Biochemist: The target is DNA polymerase III subunit chi from Aeromonadaceae.

Target sequence: MNTGCFHLLPNDDAGLLEQWVCRLATDCYRQGLGVFIYTPDQAQAEAIDERLWQQEADSFVAHNLQGEGPRQGAPVVIGWQPPQGGRAVLINLAPEAPAFARRFGQLHDFVPASDAGKQQARERFKAYRQAGFELTTAPVPLHTQDA

Starting minibinder sequence: EKLFVLPGLEDNRNFLVIVDEDGEPVVTIFLEEDPETGDQYIRVEKNESEVAAELEREILEEFERRNPKSKGEKKFDLKRFGLDLKLKLRRANR

Folding the sequences together gives this model.
């Protein structure tokens, strides 16, 4: 059974997106779920890797950048290439639905605020539905304390 | 041989571990607090390797440089310590 959520971004600030990605990954990690965070390029993967190290002051989230860790990886792995291993959760930041998305029982994706970003998100939504995902949506608040 | 810093692999326990490519621990770093004084120190567990012994020395020296007892009030930032170590190892691996 494959389920997913599209998180509706109020704006296209990269800091807000990365903050929410790290929060989602941390929440999943705390539930005992392995997470793969898929990014469009190396620079964003590195930014998220470093943010995840520091953002949740009260907790340590075991994570590593793809290719920069043990062969089986930490529970949370961030990368820009197809994953190895059997993690339960995919957090997608790539513009096109990953071909490997069905390997994950739980999906998180985003709807950008721009019209172009919304159009790309609709295409990903369609692809996931065709792949058998049951999808919902939820807003991303402007304030982390409102979440 | 490549080495990687991971924050605590077991949940709810604040520690750092340096692992090899197979995920085997080389050094584990715990942040401890003296219950009588409140002074913070690190406890280092390591394997028998020469690499682990050298890492232990470097880690203890760096901890002392960042956490002199005379500074008092600030809580030692184990996450920042671990991130700096992670970035250092990233450069050494590349």

Structural biologist: All structures and binding effects here are computed, and would need experiments to confirm them.

Biochemist: The first step is L83R, in the binder's second helix, where leucine rests against target W53 and Q54. What's the likely effect?

Structural biologist: Likely a large gain in binding, making this the current lead. Arginine stays against target W53 and forms a salt bridge with E50, while binder K79 settles onto that same tryptophan. The local fit may improve, but the contacts don't establish that the charge is responsible.

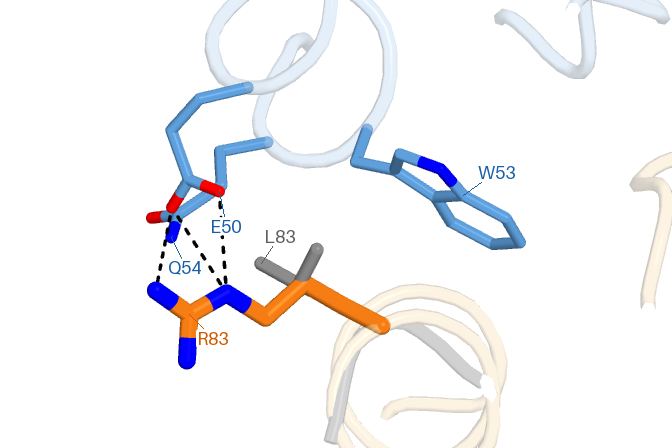
Binder mutation L83R, with the old side chain in gray, the new one in orange, and target E50, W53 and Q54 in blue. The close-ups each come from a single predicted structure, whose polar contacts are dashed; the text follows the consensus of the predictions, so the two can differ.

Biochemist: That arginine now touches target E50 and W53. Does the binder bind better with R83Y?

Structural biologist: No, it is predicted to bind about the same, so R83 stays. Tyrosine lies against both target residues without a salt bridge, suggesting that packing can serve as well as charge pairing here.

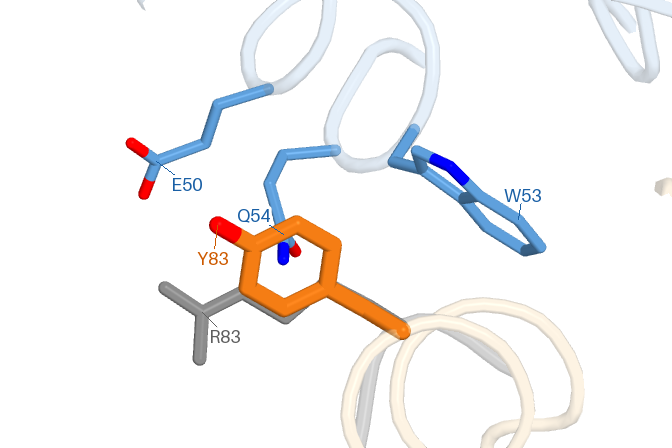
Binder mutation R83Y beside target E50, W53 and Q54.

Biochemist: Binder F4, in the first strand, covers target E68, G69 and P70, and binder loop residue D22 pairs with target R71. True or false: F4V with D22E would cost some binding.

Structural biologist: True, the predicted loss is large, and neither is kept. E22 preserves the salt bridge, but valine no longer reaches target E68, and binder V5 loses contact with target W53. I suspect the missing aromatic ring, though the paired mutations prevent a firm assignment.

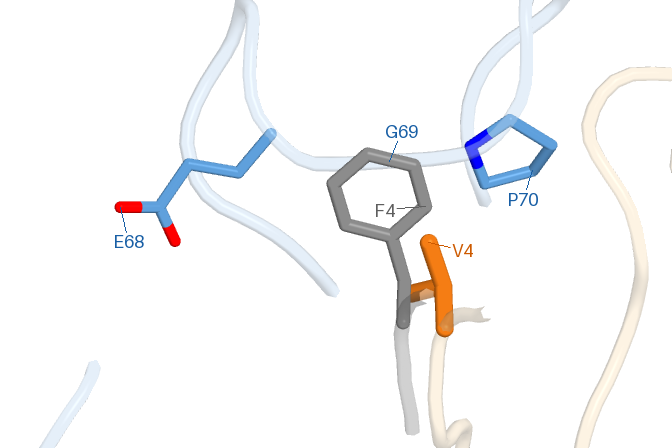
Binder mutation F4V beside target E68, G69 and P70.

Biochemist: Binder L9, in the first strand, only grazes target F60. Would L9Y make a better or a worse binder?

Structural biologist: A better one in the predictions, and it becomes the current lead. Y9 leans on target R30 and makes a backbone hydrogen bond to Y29. Binder P7 also gains a backbone hydrogen bond with target A62, so the strand may be better seated.

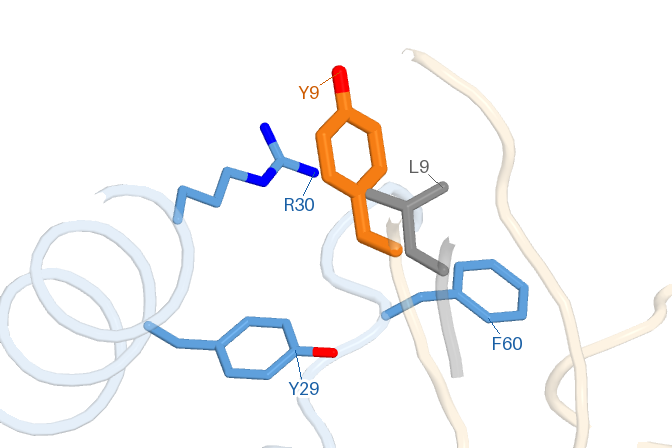
Binder mutation L9Y beside target Y29, R30 and F60.

Biochemist: Next come G8V and K86Y together. In the binder's first strand, G8 hardly meets target Y29 and F60; in its second helix, K86 forms a salt bridge with target D49 and touches W53. Does binding drop?

Structural biologist: No, predicted binding climbs, and both join the current lead. Y86 hydrogen-bonds to target D49 and rests on W53. V8 makes little contact, but neighboring Y9 now packs against target Y29 and F60. Valine may steady the strand, or tyrosine may suit the tryptophan surface; their contributions can't be separated.

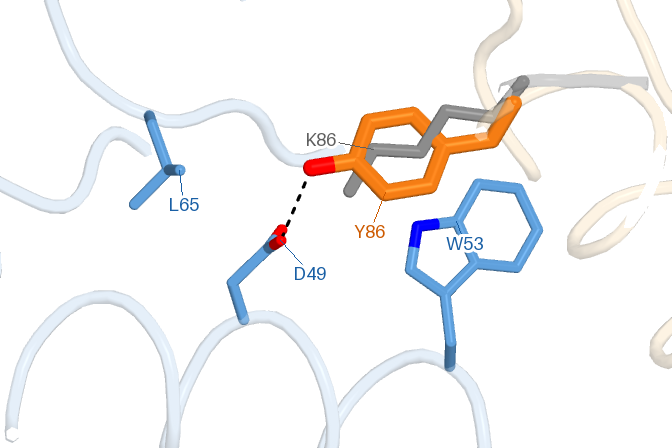
Binder mutation K86Y beside target D49, W53 and L65.

Biochemist: D22L replaces the binder's loop aspartate that pairs with target R71. Is this variant stronger than the current lead?

Structural biologist: No, it is computed to be equivalent, and D22 stays. Leucine gives up the salt bridge and only brushes target P70 and R71. That charge pair probably adds little, as often happens where water competes for the charges.

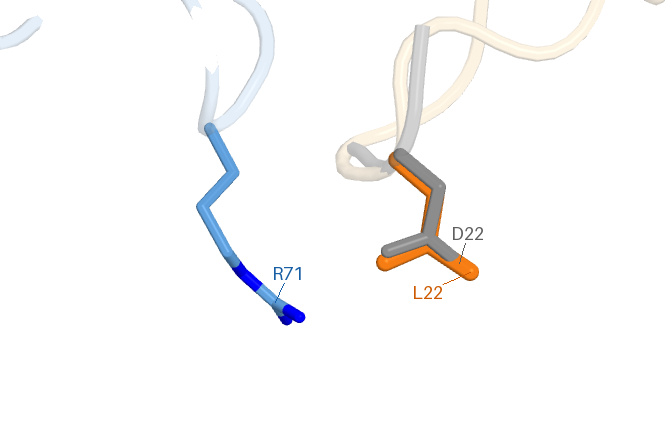
Binder mutation D22L beside target R71.

Biochemist: Back to binder F4, lying across target E68, G69 and P70. What's the likely effect of F4R?

Structural biologist: Likely a large loss in binding, so F4 remains. Arginine hydrogen-bonds to the backbone of target E68 and G69 but loses contact with P70. A flat, nonpolar ring seems to suit this loop better than a flexible, charged chain that is costly to pull out of water.

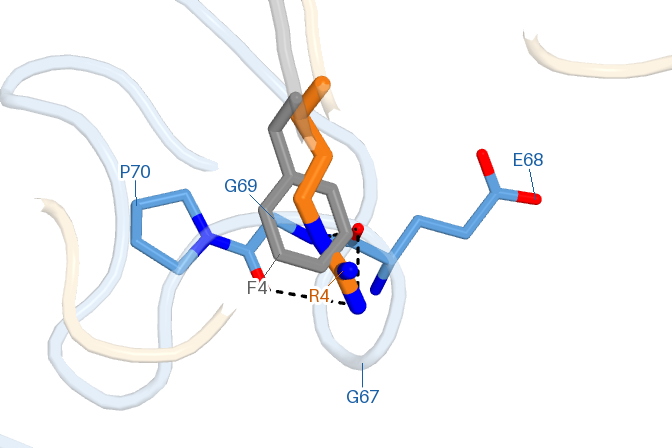
Binder mutation F4R beside target G67, E68, G69 and P70.

Biochemist: Binder loop residue D20 has only a glancing contact with target P70. Is binding better with D20T?

Structural biologist: No, about the same by prediction, so it isn't carried forward. Threonine is just as marginal against target P70, which suggests that neither side chain does much at the interface.

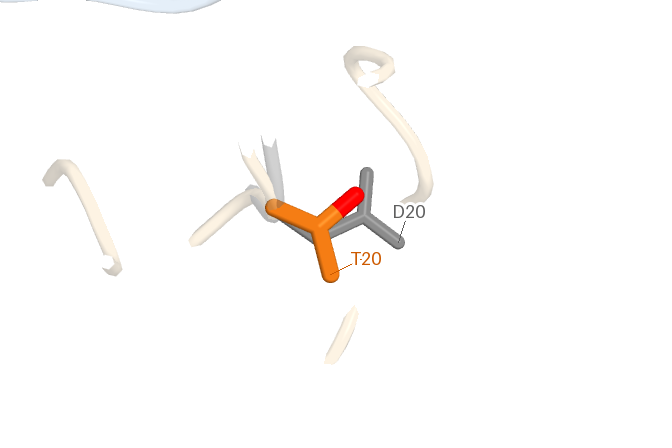
Binder mutation D20T, with no target residue close enough to be drawn.

Biochemist: Binder Y9 contacts target Y29, R30 and F60. True or false: Y9R would cost some binding.

Structural biologist: False; modelled binding is retained, though the current lead keeps Y9. Arginine brings a like charge near target R30, yet preserves the backbone hydrogen bond to Y29 and contact with F60. That bond, which leucine lacks, may matter more than having a ring.

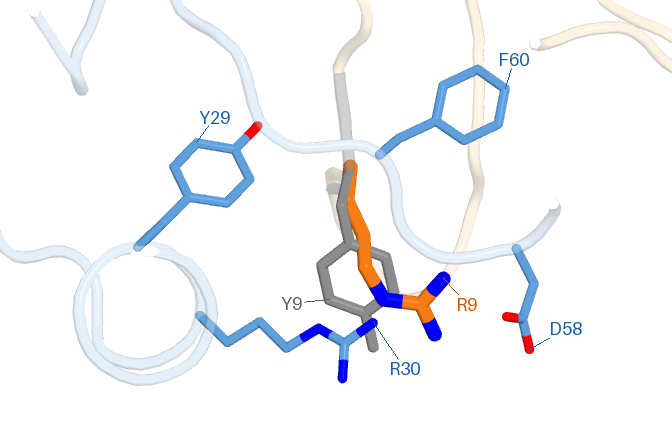
Binder mutation Y9R beside target Y29, R30, D58 and F60.

Biochemist: D22N neutralizes the binder's salt-bridge partner for target R71. Does that make a better or a worse binder?

Structural biologist: Neither; predicted binding stays comparable, and D22 remains. Asparagine hydrogen-bonds to target R71 instead, again suggesting that the negative charge is dispensable.

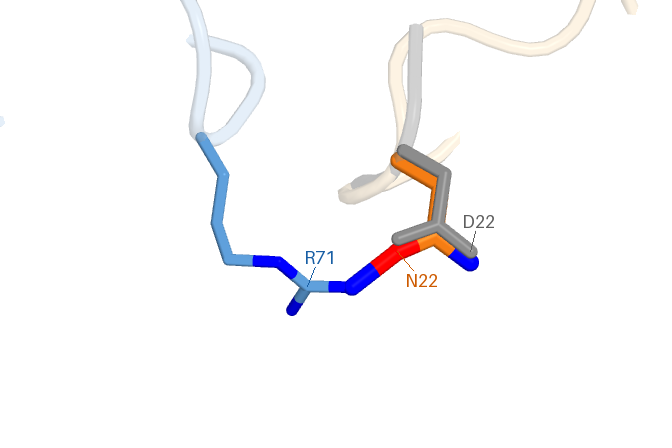
Binder mutation D22N beside target R71.

Biochemist: Judge P7V with Y9W, both in the first strand. Binder P7 nestles among target W53, F60, V61 and A62, while Y9 meets target Y29, R30 and F60. Does binding drop?

Structural biologist: Yes, computed binding drops, and neither is adopted. Tryptophan keeps tyrosine's contacts. Valine keeps the backbone hydrogen bond to target A62 but stops packing against it, and binder Y86 loses its hydrogen bond to target D49. Proline's rigid ring may fit best, although the bulkier tryptophan could also be responsible.

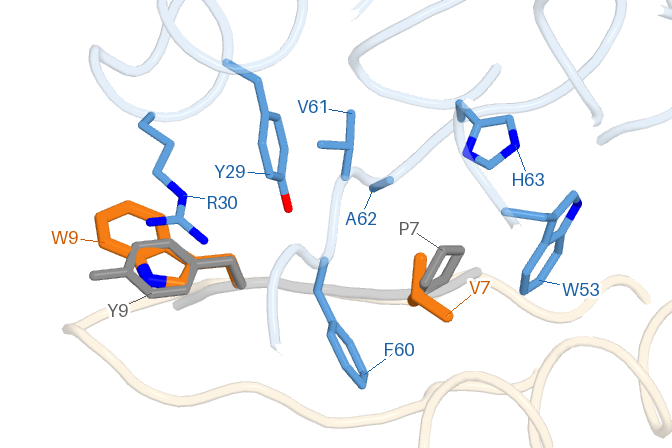
Binder mutations P7V and Y9W among target Y29, R30, W53, F60, V61, A62 and H63.

Biochemist: Binder R83 pairs with target E50 and leans on W53. Is the R83I variant stronger than the current lead?

Structural biologist: No, equivalent in the predictions, so R83 stays. Isoleucine loses the salt bridge but still touches target W53, which binder L16 now reaches too. Nonpolar contact may be enough in this setting.

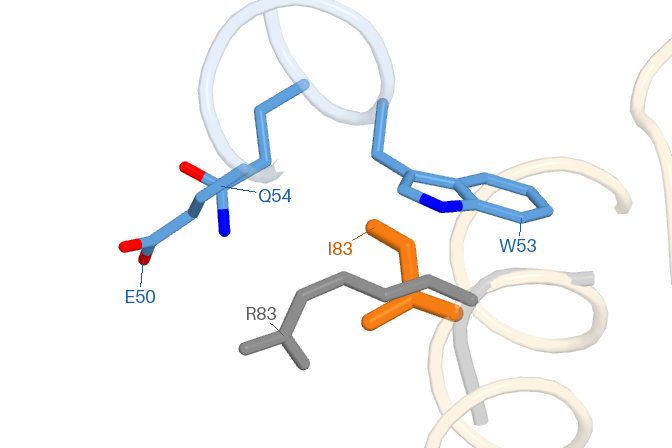
Binder mutation R83I beside target E50, W53 and Q54.

Biochemist: Binder L6, in the first strand, touches target A74, and binder L16, in the second, touches target F60. What's the likely effect of L6G with L16A?

Structural biologist: Likely a large loss in binding, so both leucines stay. The variant can't be placed reliably on the target, leaving its contacts unknown. Trimming both side chains removes hydrophobic surface, and glycine may loosen the strand, but neither mutation can be blamed alone.

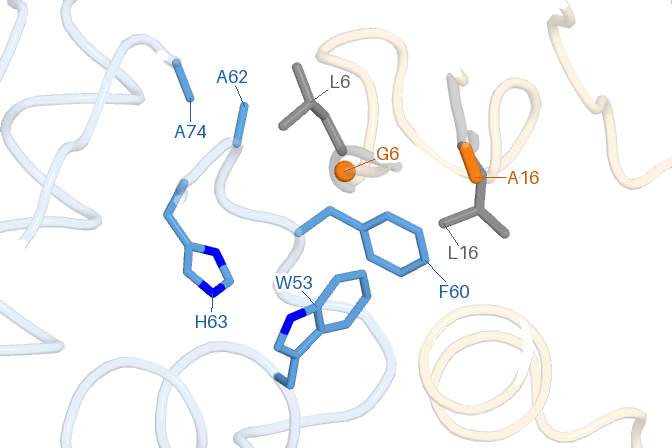
Binder mutations L6G and L16A, laid onto the earlier design's pose, with target W53, F60, A62, H63 and A74.

Biochemist: Staying with binder L6 and its contact with target A74, does L6F bind better?

Structural biologist: No, it is expected to bind about the same, and L6 stays. Phenylalanine spreads across target A62, H63, N64, P70 and A74. The contacts don't explain why that broader reach brings no benefit.

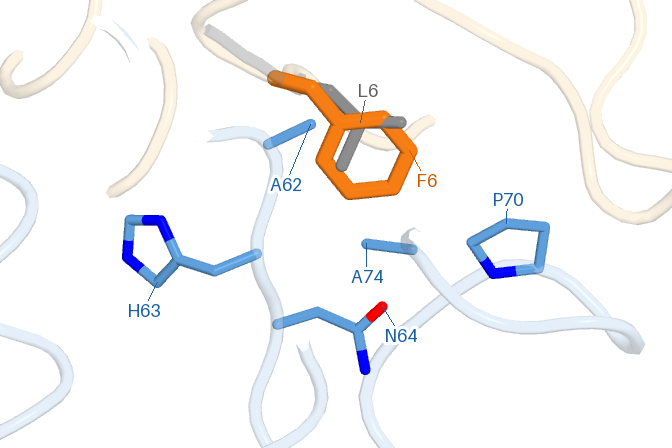
Binder mutation L6F beside target A62, H63, N64, P70 and A74.

Biochemist: Binder V5, in the first strand, sits against target W53. True or false: V5L would cost some binding.

Structural biologist: False; predicted binding is retained, and the current lead keeps V5. Leucine meets the same tryptophan, so either aliphatic side chain appears adequate.

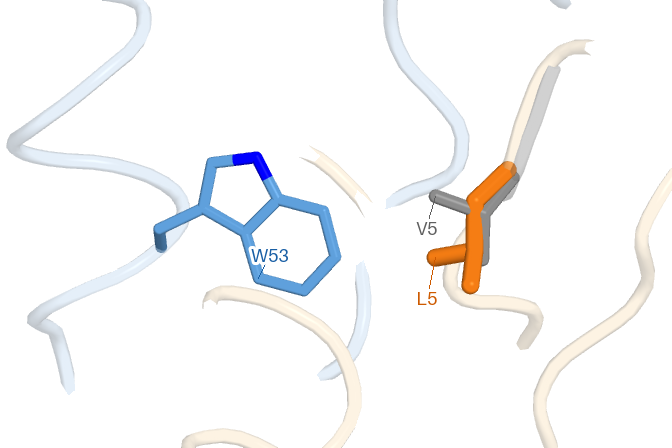
Binder mutation V5L beside target W53.

Biochemist: Now R83M, replacing the binder arginine that contacts target E50 and W53. A better binder or a worse one?

Structural biologist: Neither; it is modelled as comparable, so R83 remains. Methionine rests on target W53 and Q54 with no salt bridge. The starting leucine touches those same residues, so the contacts don't explain its poorer showing, though the surrounding binder also differs.

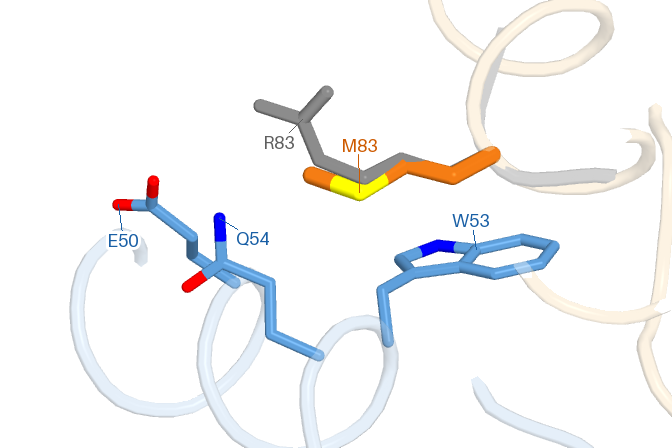
Binder mutation R83M beside target E50, W53 and Q54.

Biochemist: Binder F15, in the second strand, only skims target F60. Judge the F15Y variant: does binding drop?

Structural biologist: No, computed binding holds steady, and F15 stays. Tyrosine scarcely reaches target F60 either, so its added hydroxyl seems to find nothing useful.

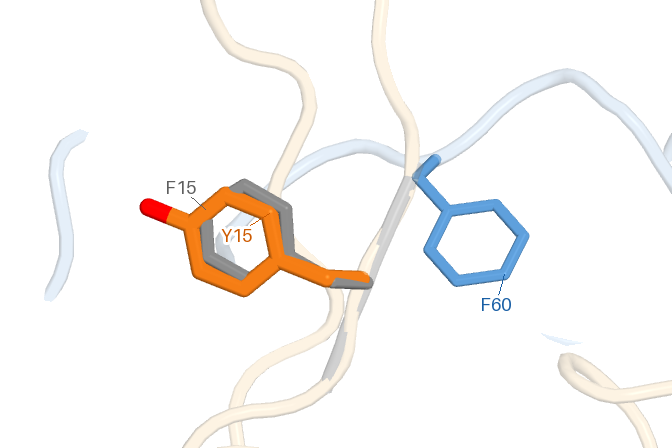
Binder mutation F15Y beside target F60.

Biochemist: Which design comes out best overall?

Structural biologist: The one carrying L83R, L9Y, G8V and K86Y. It is predicted to bind far better than the start, and its interface is modelled with confidence.

Final sequence: EKLFVLPVYEDNRNFLVIVDEDGEPVVTIFLEEDPETGDQYIRVEKNESEVAAELEREILEEFERRNPKSKGEKKFDLKRFGRDLYLKLRRANR

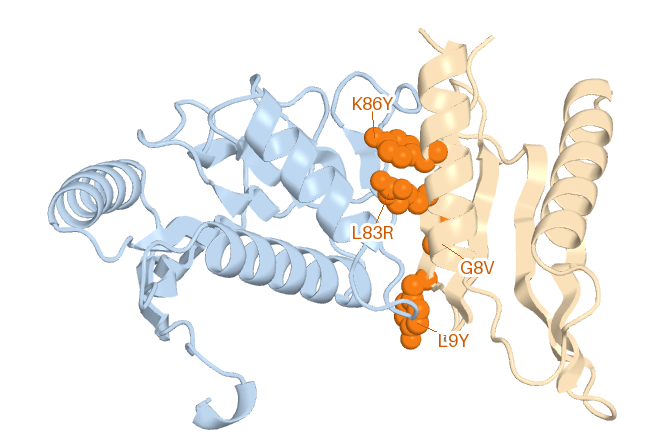
The whole final complex, with the target in pale blue, the binder in pale orange, and side chains that differ from the start as orange spheres.

Biochemist: So what does this target want from a binder?

Structural biologist: The predictions favor nonpolar cover for target W53 and F60. Binder V5, P7, K79, R83 and Y86 surround the tryptophan, while binder P7, Y9, L16 and L78 help cover the phenylalanine. Polar contacts complete the site: binder K79 hydrogen-bonds to the target backbone, and binder R90 pairs with target E46 and E68, although neither position is varied here.

Along the binder's first strand, they favor phenylalanine at 4 against the target's E68 to P70 loop, an aliphatic residue at 5, leucine or phenylalanine at 6, and probably proline at 7. Tyrosine or arginine serves at 9, each with a backbone hydrogen bond to target Y29. Valine at 8 and tyrosine at 86 are supported only as a pair. At binder position 83, arginine, tyrosine, isoleucine and methionine all reach target W53 and fare alike, so the salt bridge looks optional. Binder positions 15, 20 and 22 tolerate the single mutations tried.

The predictions argue against leucine at 83, replacing the ring at 4 with a small or charged side chain, trimming 6 and 16 together, and combining P7V with Y9W.